The surface we are looking at belongs to a phosphoesterase from a Planctomycetota bacterium. It takes in a short helical stretch, the neighboring strands and the loops that follow them, and it mixes hydrophobic side chains with several acidic ones. A helical minibinder of 64 residues covered it using its second and third helices.

Here is the target: MWIGVISDTAGVLPTPVMSIFDGVDYILHCGNIGDPSLLDELSQIAPITGVLGNGDNSSEYPFERTLFRKWFDVGVYMNYRVGDPMNLARTTKKEIEELDPQVVLFGGNGESFNNRVENRLFLNPGTGGRRRVKNPRTVGLLEIEGHSVRAEIVPLEPEL

And here is the starting binder: MLRIDLDKFKTFEEAKRAFRQFLRERWKRGGPMTEEEEEEYERDKRLLVRVMYRLYLEERRRRR

Predicted structure:
């Protein structure tokens, strides 16, 4: 099972995203969407859900600020505002410990993240839209197979 | 990984399938990589991304 992971579109969906995500089974948006029409475009590829992030008005989206869901035996927790996986805020840490997810998806920070911390996979797909950061625009690809979960960060354009 | 033949891919879909297989092969290996293996992985990843992006652009031009 392949899942497309995108964040921080901020009102812009780069055209390569549609081609890169074509053929995934699901799409997860980690927040800072910027324009509800981006979800309509992405939904043409696969079922999509997500969480609200910075600048997202809750009246415009059918999303909450956090999400927990299982795919097969893999628990996935989503929260735009996780911050630093190596130094979790107390309330965030408590929620993660109670839900006990195998995967934590988040956004923000102006950069991507793909690493295991205390036996959990933390994935920030990076900035997938409006070009406001120094770093390249990126998305994530997540594979779930049985109990196994793996991810990679995918640049939307070649490095210079 | 020994070599990626950049000219072997004729379509974006071929390159994308190869990229996904490249990721799965890395993941099957498991365990820590040496610094040299990490550098080779990242180099091969960059090459595949470049090929996918080139084919993406070529196919968009043909649609116009």
């Amino acid at each position: 099972m392949w899942i497309g992971v995108i964040s921080d579109t901020a009102g812009v969906l780069p055209t390569p995203v549609m081609s890169i995500f074509d053929g995934v089974d699901y799409i997860l948006h980690c927040g800072n969407i910027g324009d509800p029409s981006l979800l309509d475009e992405l939904s043409q590829i696969a079922p999509i859900t997500g969480v609200l992030g910075n600048g997202d008005n809750s009246s415009e989206y059918p999303f909450e600020r956090t999400l927990f869901r299982k795919w097969f035996d893999v628990g996935v927790y989503m929260n735009y505002r996780v911050g630093d996986p190596m130094n979790l805020a107390r309330t965030t840490k408590k929620e993660i410990e109670e839900l006990d997810p195998q995967v934590v998806l988040f956004g923000g920070n102006g950069e991507s993240f793909n690493n295991r911390v205390e036996n959990r996979l933390f994935l920030n797909p990076g900035t997938g839209g409006r070009r406001r950061v120094k770093n390249p625009r990126t998305v994530g690809l997540l594979e779930i197979e049985g109990h196994s979960v793996r991810a990679e960060i995918v640049p939307l354009e070649p490095e210079l | 990984m020994l070599r990626i033949d950049l000219d072997k891919f004729k379509t974006f879909e071929e390159a994308k399938r190869a990229f996904r297989q490249f990721l799965r092969e890395r993941w099957k290996r498991g365990g820590p990589m040496t610094e040299e293996e990490e550098e080779e992985y990242e180099r091969d990843k960059r090459l595949l991304v470049r090929v996918m992006y080139r084919l993406y652009l070529e196919e968009r031009r043909r649609r116009r």

The structures and binding effects I will describe may be plausible, but all were computed and none was measured. Each variant was made from the working design, meaning the best binder up to that point, and compared with it. Mutations always refer to the binder.

We begin in the third helix with Y56W. Tyr56 lay against the target's Thr15, Pro16 and Ser19 and hydrogen-bonded to Thr15. The variant's predicted hold on the target was neither firmer nor looser. Tryptophan stayed on Thr15 and Pro16 and bonded to Ser19 instead, so the larger ring apparently traded one interaction for another. Tyrosine remained.

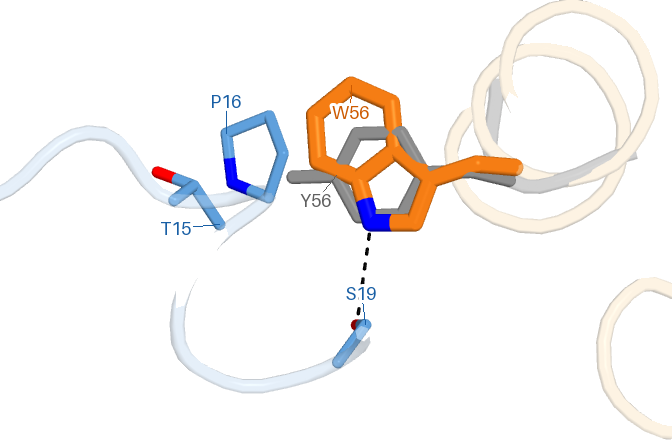
Y56W beside the target's Thr15, Pro16 and Ser19, with the old side chain in gray, the new one in orange and target residues in blue. In every panel, a dashed line is a polar contact in that particular model; a bond that most other predictions lack is treated as absent in the text.

In the second helix, L23F replaced a leucine that rested on the target's Glu152. The predicted affinity trailed that of the working design by a wide margin. No reliable bound arrangement emerged, so I have no new contacts to describe. A rigid ring may simply have been too bulky for the space against the strands.

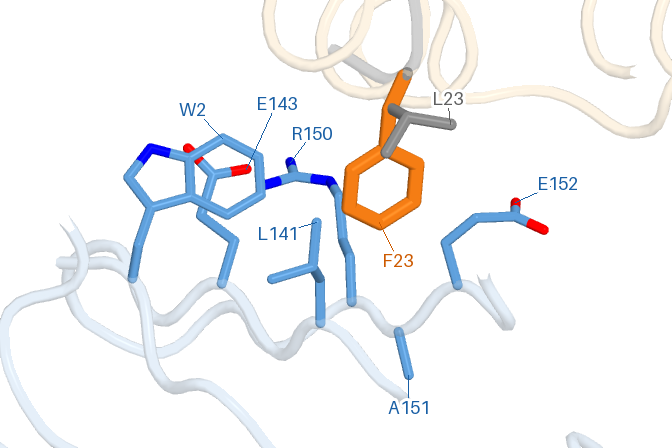
L23F with the target's Trp2, Leu141, Glu143 and Glu152.

Y53L changed a third-helix tyrosine that leaned on the target's Glu157 and Pro158. From what the model said, it likely diminished binding. Leucine kept those partners and added Leu156, but the binder's Arg46 and Arg50 came away from the target's terminal loop. The added hydrophobic contact perhaps came at the expense of how the helix sat.

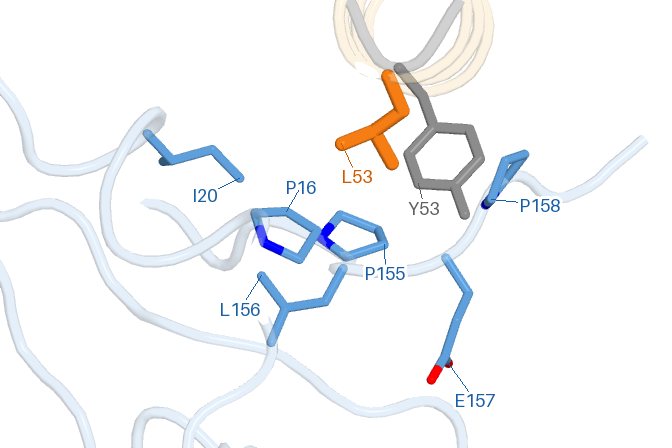
Y53L near the target's Leu156, Glu157 and Pro158.

One turn away, V49M lengthened a valine that touched the target's Pro155. Predicted binding went down. Methionine reached Val154 as well, and the binder's Arg50 found the backbone of Glu159. However, the binder's Lys45 lost its hydrogen bond to the backbone of Ile153, and Arg46 and Arg50 lost their packing on the loop. The longer chain may have nudged the helix out of place.

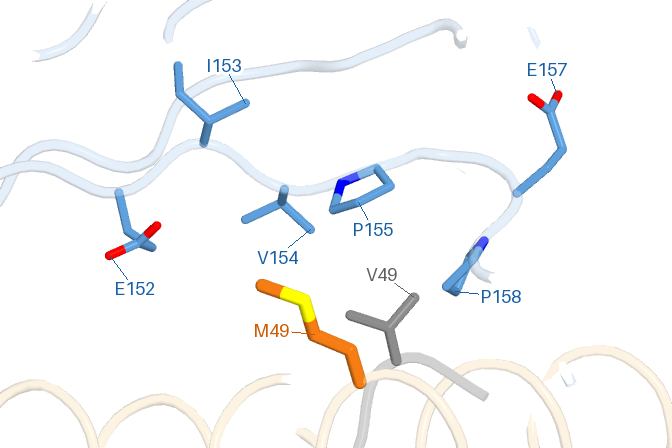
V49M with the target's Ile153, Val154, Pro155 and Pro158.

Y56F removed the hydroxyl from the tyrosine that bonded to the target's Thr15 and covered Pro16 and Ser19. This seemed to help binding in the prediction, and the variant became the working design. Phenylalanine kept the same packing partners without the hydrogen bond. A polar group must give up water to enter an interface, and one possibility is that neither tyrosine's bond nor tryptophan's repaid that cost.

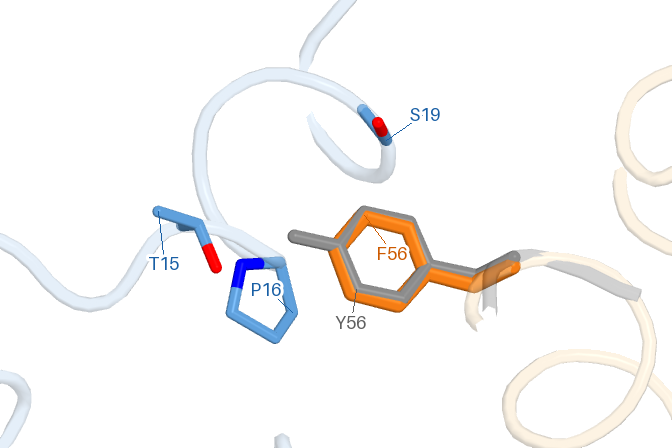
Y56F against the target's Thr15, Pro16 and Ser19.

With Phe56 in place, R24E reversed the charge of a second-helix arginine that lay on the target's Trp2 and formed a salt bridge with Glu143. The modelled hold on the target was far looser. Glutamate still touched Trp2, but it put a negative charge next to Glu143, presumably turning an attraction into a repulsion.

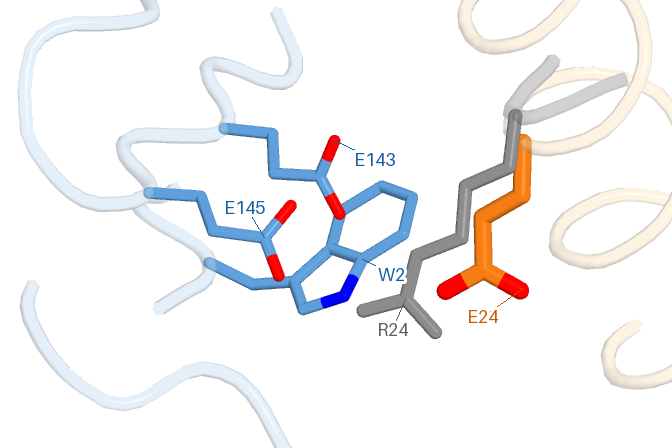
R24E beside the target's Trp2, Glu143 and Glu145.

Y53F took the hydroxyl off Tyr53, the residue on the target's Glu157 and Pro158. Its computed affinity fell far short of the working design's. The ring left Glu157 and settled among Pro16, Ile20, Pro155, Leu156 and Pro158, while the binder's Arg50 lost Pro158. So the substitution that was favored at position 56 did not transfer, and a wider spread of hydrophobic contacts did not mean a better fit.

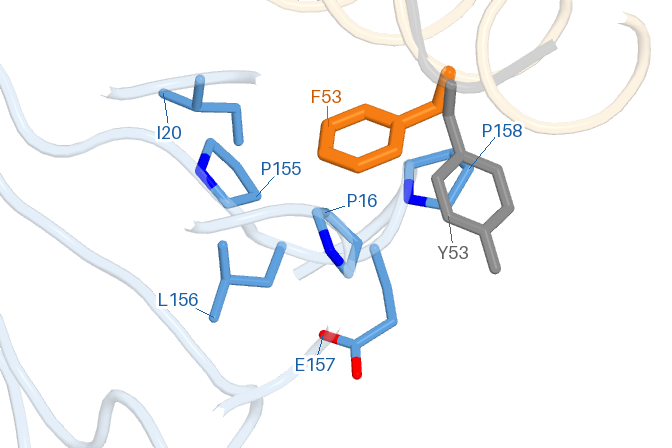
Y53F among the target's Pro16, Ile20, Pro155, Leu156 and Pro158.

F19Y added a hydroxyl to a second-helix phenylalanine that sat on the target's Val154. According to the model, it likely weakened binding severely. The complex could not be placed with any confidence, so I can only suggest that the hydroxyl found neither room nor a partner in this hydrophobic spot.

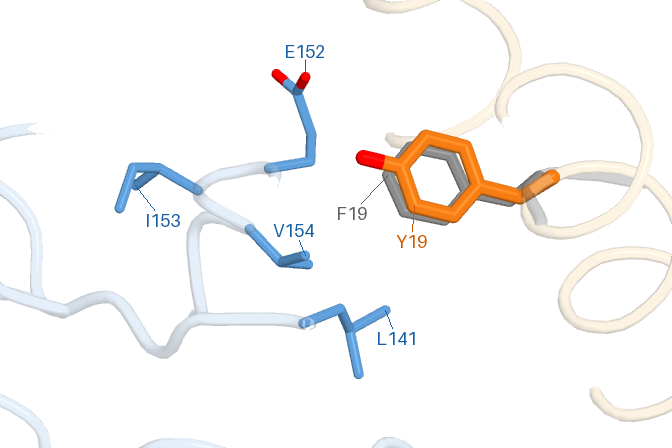
F19Y near the target's Leu141, Glu152 and Val154.

R24M put an uncharged chain in place of the arginine that touched the target's Trp2 and paired with Glu143. Predicted binding dropped, though less than with glutamate. Methionine lay against both residues but could make no salt bridge. That suggested the positive charge contributed something that packing alone could not replace.

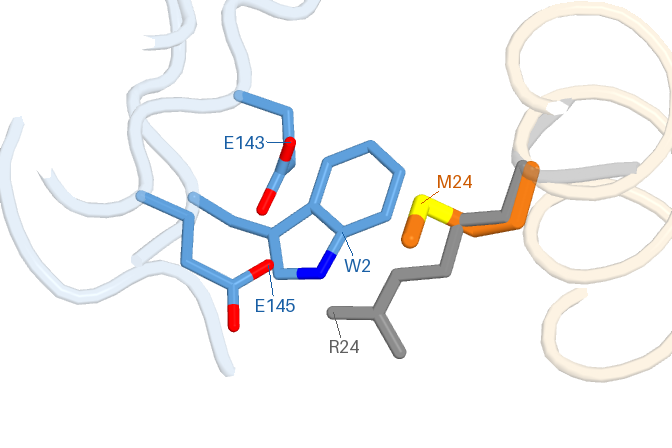
R24M with the target's Trp2 and Glu143.

Y53M offered a flexible side chain where tyrosine met the target's Glu157 and Pro158. It appeared to hurt predicted binding badly. Methionine touched Pro16, Leu156 and Pro158, while the binder lost both the Lys45 bond to the Ile153 backbone and the Arg50 contact with Pro158. As with leucine and phenylalanine, a nonpolar replacement seemed to disturb its neighbors along the helix.

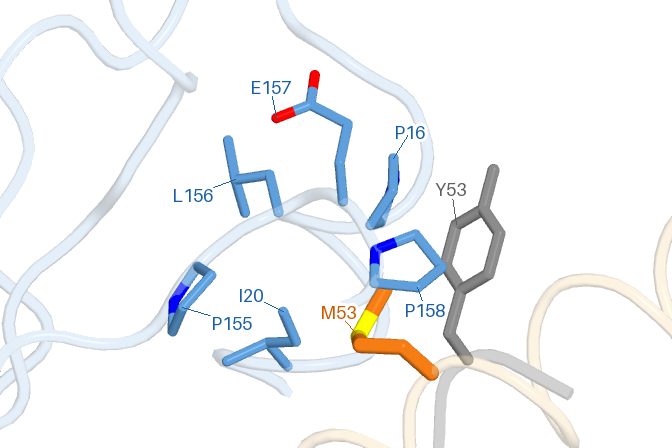
Y53M near the target's Pro16, Leu156 and Pro158.

L23R brought a charge to Leu23, which in the working design now touched the target's Trp2 as well as Glu152. The variant's hold was predicted to be much weaker. Yet arginine kept both contacts, reached Leu141 and formed a salt bridge with Glu152. Those contacts do not explain the loss, although squeezing a long, charged group beside hydrophobic residues could have cost more than the bridge returned.

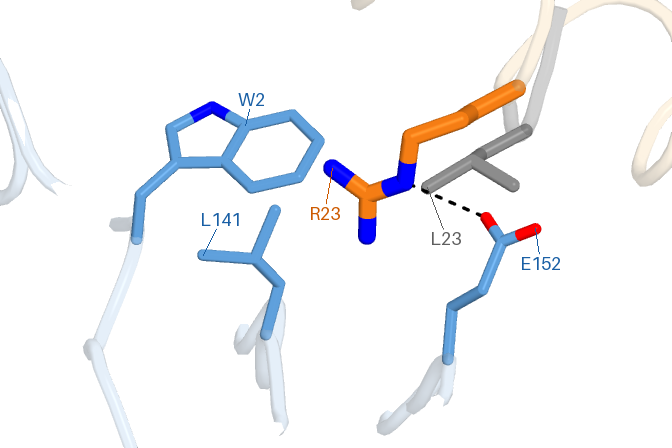
L23R with the target's Trp2, Leu141 and Glu152.

R24K exchanged one basic residue for another at the site on the target's Trp2 and Glu143. The expected affinity roughly equaled that of the working design, which kept its arginine. Lysine preserved both the packing and the salt bridge. Set beside glutamate and methionine, this pointed to a need for a long, positive side chain, with some freedom as to which.

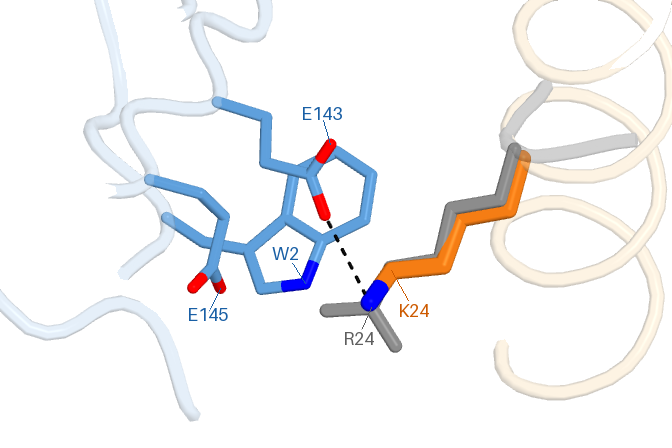
R24K beside the target's Trp2 and Glu143.

Y53D placed a short, acidic residue where tyrosine lay along the target's Glu157 and Pro158. The model said it likely enhanced binding, and it joined Phe56 in the working design. Aspartate left the loop, touched Pro16 and hydrogen-bonded to Ser19. Elsewhere, the binder's Phe19 reached Leu141, Val49 reached Ile20, and Trp27 bonded to Glu152. My reading is that a small polar residue let the binder settle differently, in a way the larger, nonpolar replacements had not.

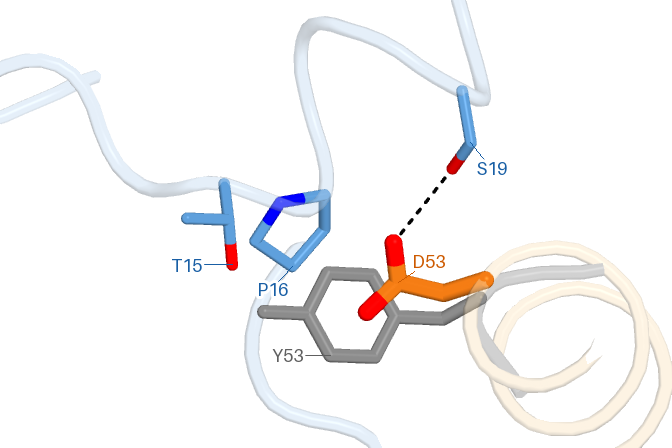
Y53D with the target's Thr15, Pro16 and Ser19, the old binder laid onto the new pose.

On that background, L23Y replaced the leucine between the target's Trp2 and Glu152. Computed binding went down sharply. Tyrosine touched Glu152 and Val154 but no longer Trp2, and the binder's Arg50 lost Pro158, with a few new contacts appearing elsewhere. Phenylalanine, arginine and tyrosine are all larger than leucine, so limited space was the simplest common explanation.

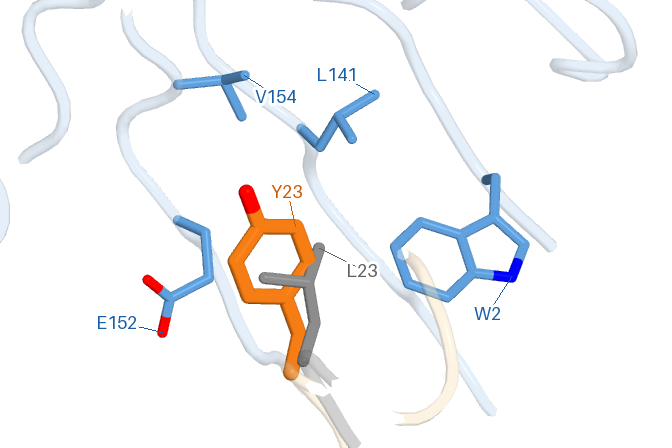
L23Y among the target's Trp2, Leu141, Glu152 and Val154.

F12H altered a second-helix ring that rested on the target's Ser19 and Asp22. It seemed about neutral for predicted binding and was not adopted. Histidine kept those contacts and hydrogen-bonded to both the side chain and backbone of Ser19. Meanwhile the binder's Asp53 lost its own bond to that serine, and Phe19 left Leu141. Gains and losses may have cancelled.

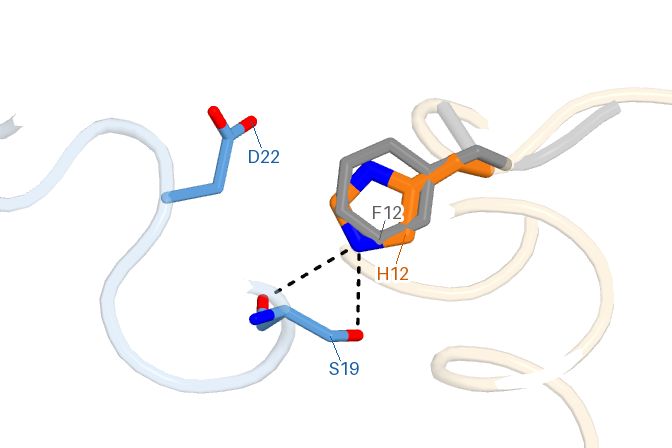
F12H against the target's Ser19 and Asp22.

R50E reversed the charge of a third-helix arginine lying on the target's Pro158. The modelled grip was neither tighter nor looser, so arginine stayed. Glutamate only grazed the proline, and the binder's Arg46 picked up Glu159. Unlike Arg24, this arginine had no salt bridge to lose, which may be why the reversal was tolerated. It also cautions against blaming the earlier setbacks on the Pro158 contact alone.

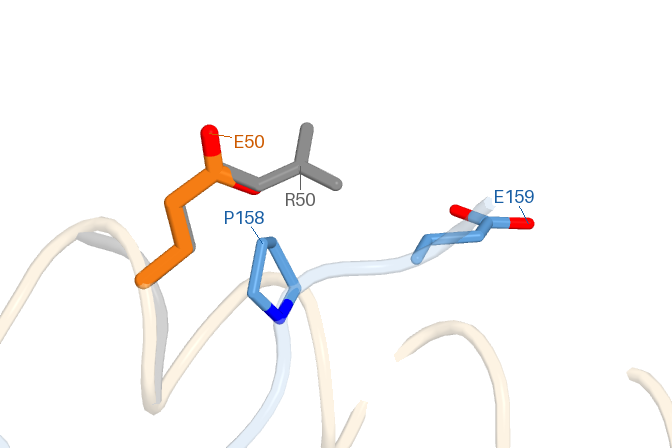
R50E near the target's Pro158 and Glu159.

Y41F removed the hydroxyl from a third-helix tyrosine that both touched and hydrogen-bonded to the target's Glu152. Predicted affinity about matched the working design's, and tyrosine was retained. The ring stayed on Glu152, while the binder's Trp27 switched its hydrogen bond from that glutamate to the backbone of Ala151. Neither original bond to Glu152 appeared essential.

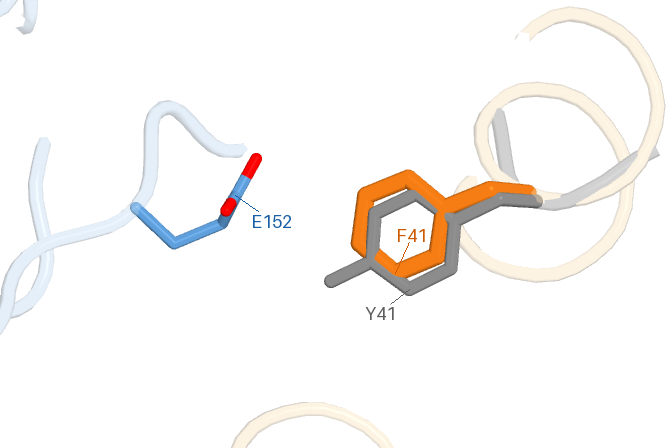
Y41F beside the target's Glu152.

D7S changed an aspartate in the first helix that had no lasting contact with the target. By the model's account, it likely had no real effect on binding. Serine made no steady contact either, as you might expect away from the interface, and the mutation was not carried forward.

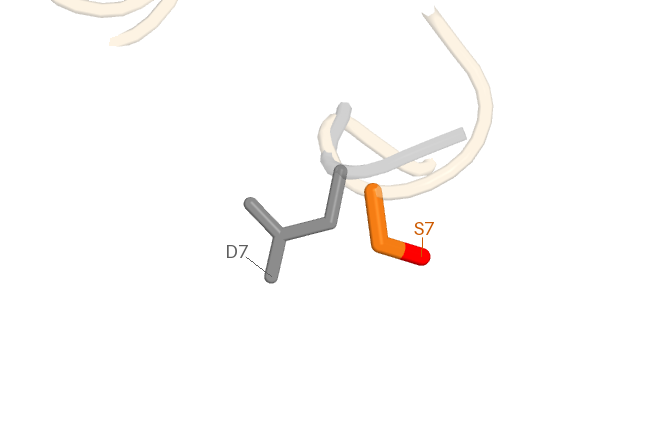
D7S, with no target residue close enough to be drawn.

R24P substituted proline for the arginine that lay on the target's Trp2 and bridged to Glu143. Predicted binding fell steeply. Proline had no steady contact with the target, and a new salt bridge from the binder's Arg26 to Glu152 did not make up the difference. Besides lacking the charge, proline cannot donate a backbone hydrogen bond, so it may also have distorted the helix.

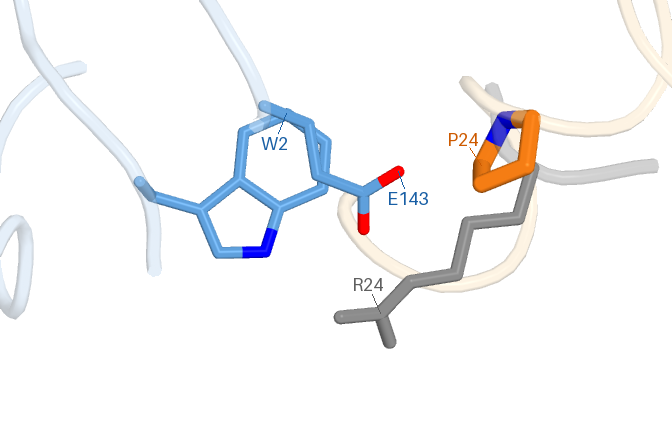
R24P with the target's Trp2 and Glu143.

The best design overall was therefore Y56F+Y53D. It was predicted to bind far better than the starting binder, and its interface was modelled with confidence.

Here is its sequence: MLRIDLDKFKTFEEAKRAFRQFLRERWKRGGPMTEEEEEEYERDKRLLVRVMDRLFLEERRRRR

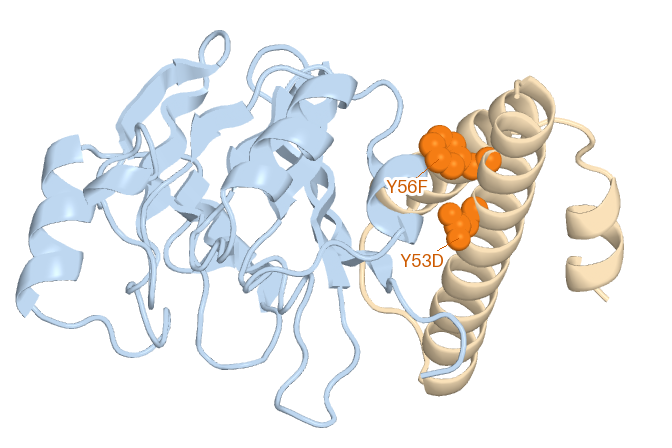
The whole final complex, with the target in pale blue, the binder in pale orange and the side chains that differ from the start as orange spheres.

So what did this target want? Over its strands, the predictions favored a snug hydrophobic fit from the binder's second helix: phenylalanine at 19 against Leu141 and Val154, and leucine at 23 against Trp2 and Glu152. Position 24 called for arginine or lysine, lying on Trp2 and pairing with Glu143. The binder's Trp27 on the strands and its salt bridges from Lys16 to Asp22 and Lys45 to Glu152 also formed part of the final interface, but were never tested by mutation.

Over the target's helical stretch, the predictions favored a plain aromatic ring at binder position 56, which ended up on Met18 and Ser19, and a short, polar aspartate at 53, facing Pro16 and Ser19. At 49, valine was preferred to the longer methionine. Binder positions 7, 12, 41 and 50 each tolerated the one substitution tried.

The predictions argued against a hydroxyl on the ring at 19, anything larger than leucine at 23, an uncharged or acidic residue or proline at 24, and nonpolar replacements at 53. Across this surface, extra contacts were a poor guide on their own, and the favored side chains seemed to be those whose size and polarity suited their place.